A binder for this site on a GAD-like domain-containing protein from Gammaproteobacteria has to cover a patch rich in aromatic and aliphatic side chains while also accommodating the lysines, carboxylates and tyrosine hydroxyls among them. Burying nonpolar surface is favorable, but burying a polar group without a partner is costly. All structures and outcomes described here come from computation, not measurement.

Target sequence: MNDEYLEFFLSKFGAPTDVVAATSEQVESYRGILPDRLLEYWQQLGFSGFQNGLFWITNPTDFEGVLESFLEETEFADYDHYHVIARSAYGELYLWGEKTGYSLSIIPHLNWIKTNKGSESDIAKGNQDVA

The starting design, an 81-residue helical minibinder: SSELARKLKEALAEALMNGATAEELVEIMKKYGVKGITKQIPVNLFEHFAVYVLLGGDPSGFSKVLDEFMDFSEIEDDDDN

The binder's helix 3 supplies most of the interface, with helix 1 and helix 4 adding contacts. Each mutant is made from the working design, the best so far, and compared with it.

The first mutant is A50V, in helix 3, where the binder's alanine rests against target F13 and F55. Predicted affinity falls sharply. No reliable bound pose emerges, so there are no new contacts to read. The space by these rings probably admits a methyl group but not a branched side chain.

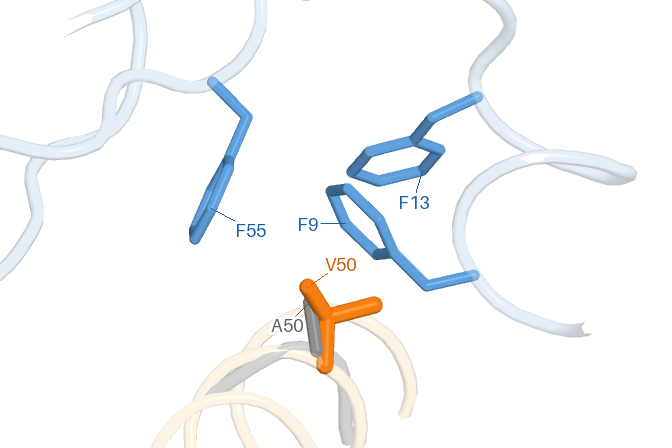
A50V beside target F9, F13 and F55, with the old side chain gray, the new one orange and target residues blue. Each close-up shows one of several predicted models, with close polar atoms joined by dashes; the text goes by what most predictions agree on, which may be fewer bonds.

L54I changes a helix 3 leucine that lies against target F9, Y41, F55 and I57. The ranking is essentially unchanged, and leucine stays. Isoleucine trades target I57 for L38, while binder V43 loses target Y90 and binder N44 its hydrogen bond to target K114. The gains and losses may simply cancel.

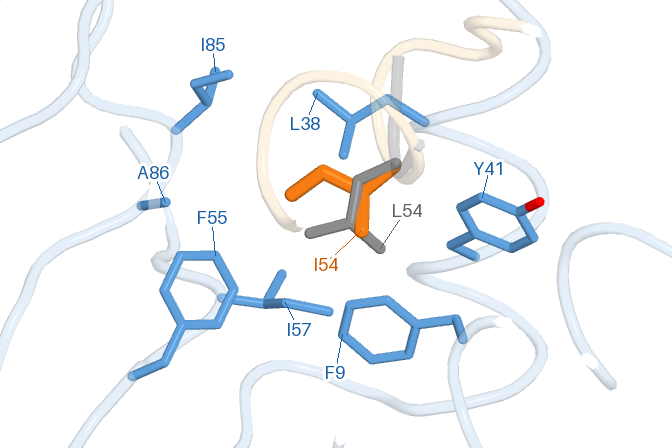
L54I among target F9, L38, Y41, F55 and I57.

F46R replaces a helix 3 phenylalanine that only grazes target F13. The modelled interface improves, and the edit enters the working design. Arginine lies along target F13 and hydrogen-bonds to target Q51 and the backbone of target K12. Its nonpolar stem and polar tip seem to suit this mixed surface better than a ring does.

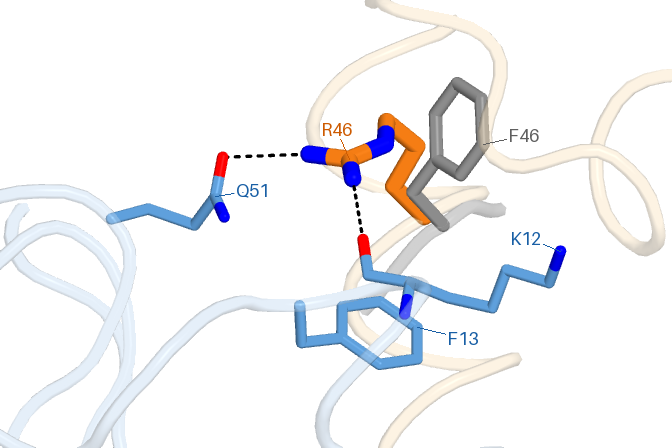
F46R with target K12, F13 and Q51.

Next is E47H. This helix 3 glutamate touches target F55 and Y94 and hydrogen-bonds to the latter, but sits near the like-charged target E92. The edit is predicted to strengthen binding and is carried forward. Histidine keeps the ring contacts and the hydrogen bond and also meets the target's L54 and S88, although binder R46 slips off target F13. Relief of charge repulsion and fuller packing are both plausible causes.

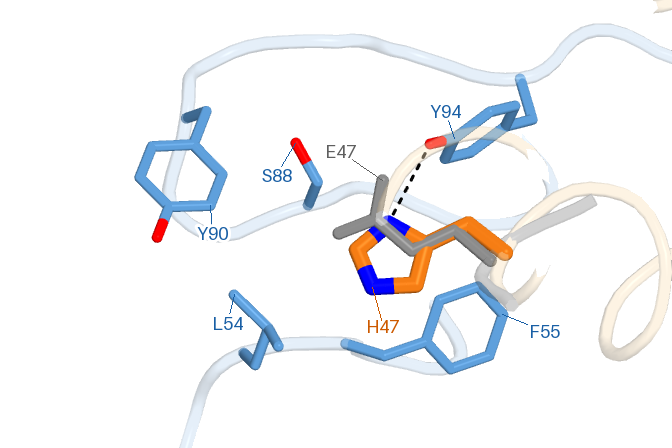
E47H with target L54, F55, S88 and Y94.

P59F alters a helix 4 proline that leans on target F8. This mutant ranks lower. The new ring reaches target Y5 as well as F8, but contacts farther along the helix rearrange: binder V65 gains target Y102, while binder F69 loses target N116. Proline may help position helix 4 in a way that extra surface cannot make up for.

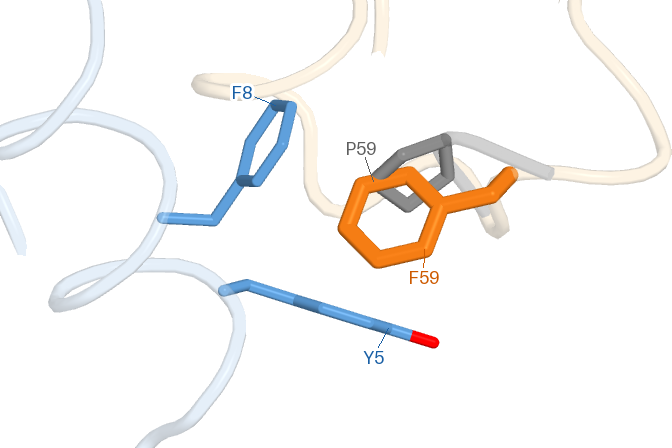
P59F next to target Y5 and F8.

In L55F, the leucine being replaced ends helix 3 and nestles among target P35, I85, W96 and Y102. The mutant is far inferior by the score. It cannot be placed on the target with confidence, which suggests that a rigid ring is too bulky for this recess.

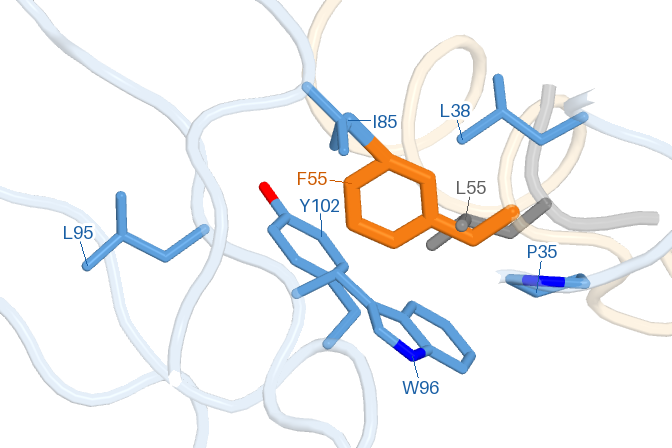
L55F with target P35, I85, W96 and Y102.

V51I adds a carbon to a helix 3 valine in contact with target F55, Y94 and Y102. Predicted affinity holds about level, and the working design keeps valine. Isoleucine extends to target A86, but binder V53 loses target F8 and binder L55 loses target I85, perhaps offsetting the gain.

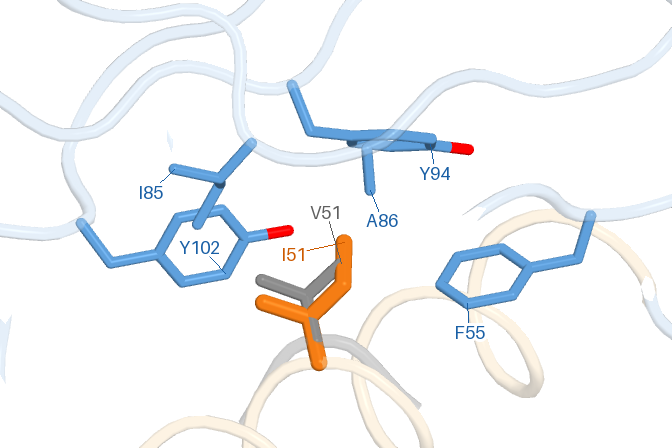
V51I with target F55, A86, Y94 and Y102.

L54F returns to the binder leucine seated against target F9, Y41, F55 and I57. The modelled interface deteriorates markedly. Phenylalanine reaches target L38 and L45 but gives up F55, and binder L55 comes away from target P35. Since isoleucine is tolerated here, the likely trouble is the size and flat shape of the ring.

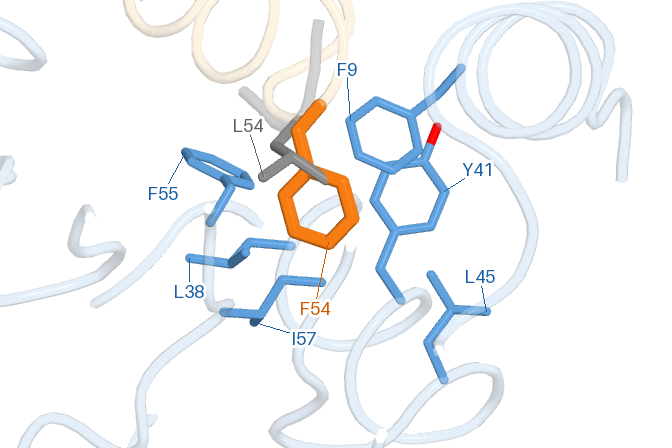
L54F among target F9, L38, Y41, L45, F55 and I57.

G57R puts a side chain on the binder's loop after helix 3, where glycine makes no lasting contact with the target. Predicted affinity rises, and the edit is kept. Arginine itself only brushes target Y5 and W96, which hardly explains the result. The benefit may be indirect, as binder V43 now meets target L54, binder N44 hydrogen-bonds to target Y94, and binder R46 regains target F13.

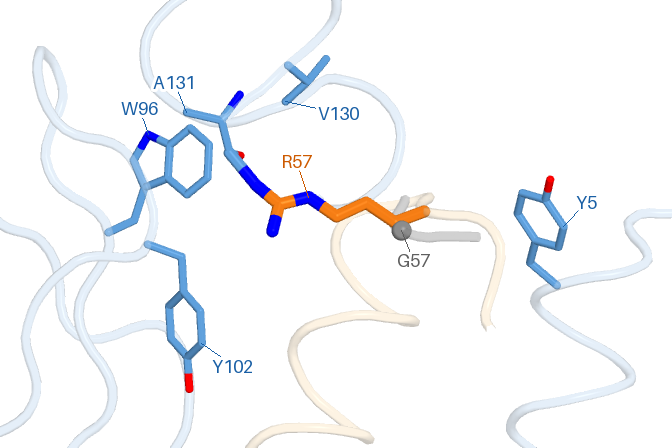
G57R with target Y5, W96, Y102, V130 and A131.

The next mutant combines M29F, N44E, V51I and V53I. Binder M29, in helix 2, has no regular target partner. In helix 3, N44 hydrogen-bonds to target Y94, V51 touches target F55, Y94 and Y102, and V53 touches target Y5, F8 and F9. The combination is superior by the score and becomes the working design.

Binder E44 forms a salt bridge with target K114, despite lying near target E92. Binder I51 adds target A86, I53 keeps the valine's partners, and F29 remains out of steady contact. Charge pairing and snugger packing could both help, but this mutant cannot apportion the credit, and V51I alone is neutral in the earlier background.

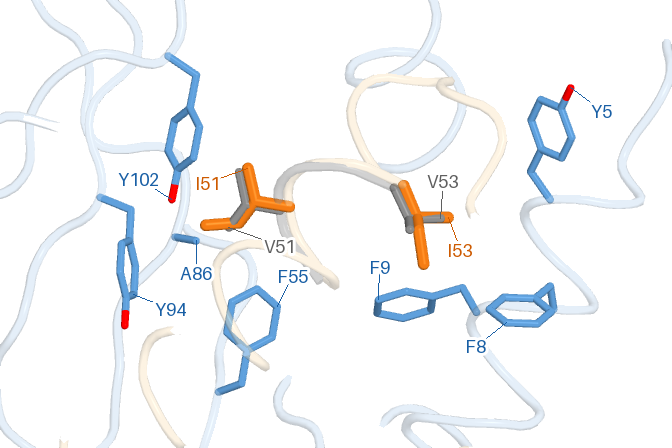
V51I and V53I with target Y5, F8, F9, F55, A86, Y94 and Y102.

N18H, H48F, F49L and L55I also come together. Binder N18, in helix 1, skims target K12. In helix 3, H48 touches target Y94 and hydrogen-bonds to target Y102, F49 sits against target F8 and F13, and L55 meets target P35, W96 and Y102. The set is predicted to weaken binding greatly.

Binder H18 still only skims the lysine. Binder F48 touches target Y102 but cannot keep the hydrogen bond, L49 has no steady contact, and I55 no longer reaches Y102. In helix 4, binder F69 loses target Y102 and N116. The thinning of contacts around the target's aromatic rings probably matters, though no single edit can be blamed.

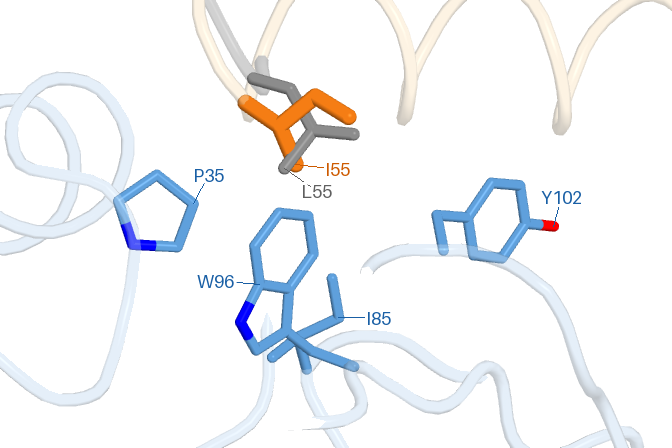
L55I with target P35, I85, W96 and Y102.

G56A adds a methyl group to the binder loop, at a glycine in faint contact with target Y5, R37 and Y41. The mutant ranks far lower, and no dependable pose is found. There may be no room for a side chain, or the turn out of helix 3 may need backbone angles that only glycine adopts easily.

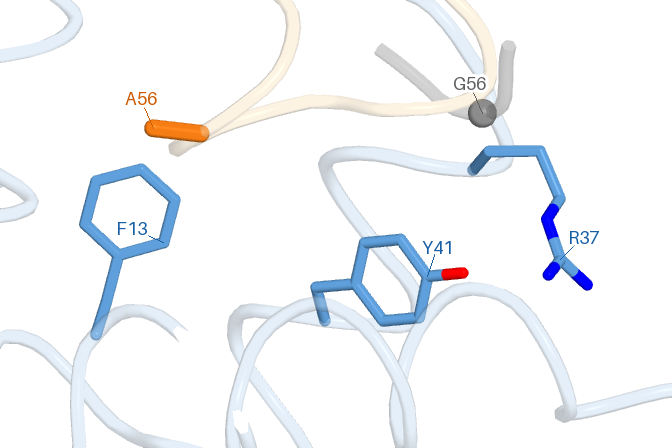
G56A, laid onto the earlier design's pose, near target F13, R37 and Y41.

N18E changes only the helix 1 asparagine that lightly touches target K12. Predicted affinity drops steeply. Glutamate forms no salt bridge with that lysine and finds no other stable partner. The pose shifts, separating binder R46 from target F13 and binder E68 from target G118, and breaking a salt bridge that binder R57 makes with target D122 in the working design. The contacts do not explain why so peripheral an edit moves the binder.

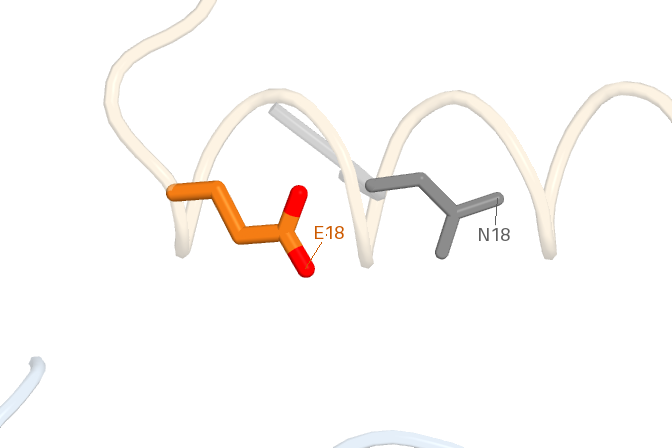
N18E, with the old binder laid onto the new pose and no target residue near enough to draw.

Another mutant joins R46N, F49M, R57F and E68S. Binder R46 touches target F13, F49 touches target F8 and F13, and R57 pairs with target D122. Binder E68, in helix 4, lies on target G118 and shares a backbone hydrogen bond with target K117. The modelled interface deteriorates severely.

Binder N46 now hydrogen-bonds to target K12 and M49 touches target F8 and K12, so neither covers target F13. Binder F57 trades the salt bridge for contact with target I123 and G126, and S68 makes only glancing contact with target residues T115 to S119. Uncovering the ring, losing the charge pair and loosening helix 4 could each contribute.

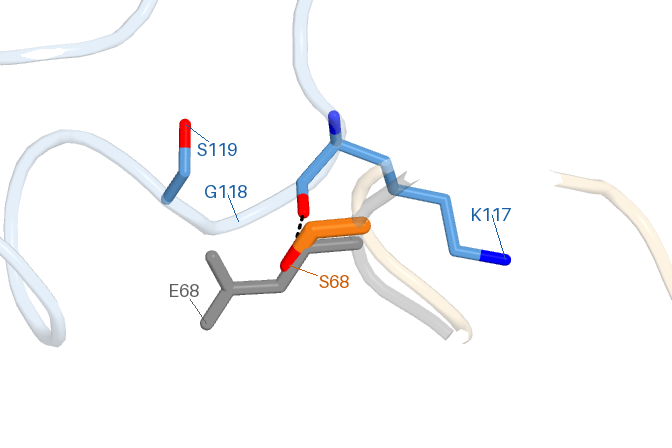
E68S beside target K117, G118 and S119.

I51L moves the branch point of the helix 3 isoleucine that contacts target F55, A86, Y94 and Y102. By the score, the result is much inferior. Leucine keeps the other partners but loses target F55. Valine and isoleucine both reach that ring, so branching next to the backbone appears to matter more here than volume.

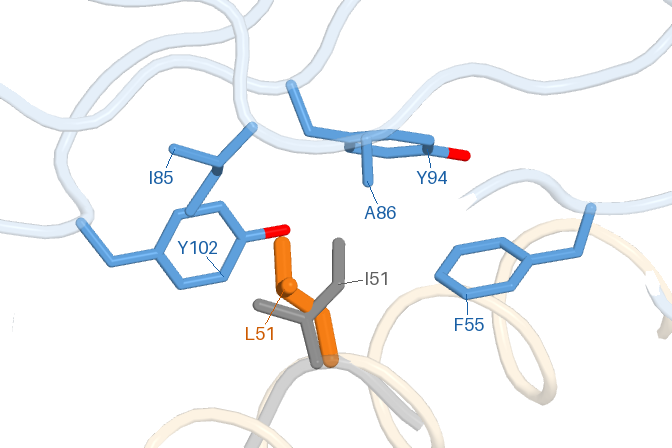
I51L with target F55, A86, Y94 and Y102.

I53V restores the original valine where the binder's isoleucine meets target Y5, F8 and F9. Predicted affinity falls, and isoleucine stays. In this background valine no longer reaches target F9. The reversal suggests that V53I contributes to the gain of the combined mutant that introduces it, probably by filling the space better.

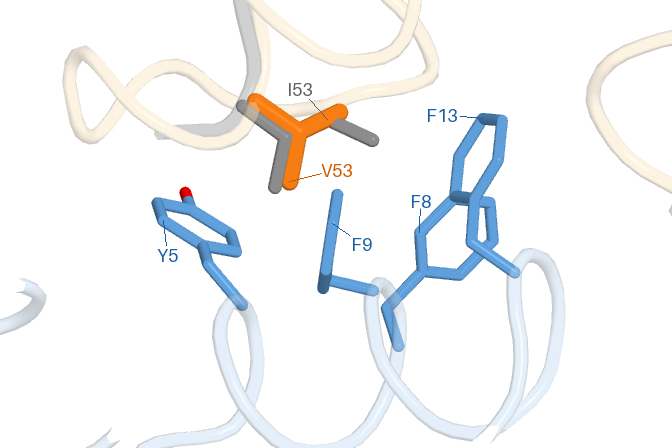
I53V with target Y5, F8, F9 and F13.

The best design overall carries M29F, N44E, F46R, E47H, V51I, V53I and G57R. It ranks far higher than the start, and its interface is predicted with confidence.

Final sequence: SSELARKLKEALAEALMNGATAEELVEIFKKYGVKGITKQIPVELRHHFAIYILLGRDPSGFSKVLDEFMDFSEIEDDDDN

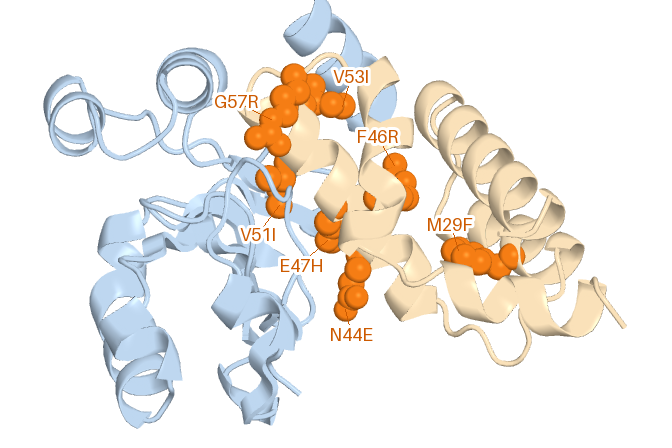
The whole final complex, with the target pale blue, the binder pale orange and side chains that differ from the start as orange spheres.

Against this target, the predictions favor a closely fitted nonpolar face on the binder's helix 3. That means alanine at 50 against target F13 and F55, isoleucine or valine at 51 to reach target F55, and isoleucine at 53 against target Y5, F8 and F9. Binder position 54 takes leucine or isoleucine, and leucine fares best of those tried at 55. Binder H48 and F49 also appear worth keeping, though they are changed only in combinations.

Around that face, the predictions favor polar side chains on the binder: arginine at 46 along target F13, histidine in place of glutamate at 47 by target Y94, and arginine at 57 within reach of target D122. Glutamate at 44 pairs with target K114, but its separate value is untested. They disfavor a branched side chain at 50, leucine at 51, phenylalanine at 54, 55 or 59, glutamate at 18, and even a methyl group on binder G56.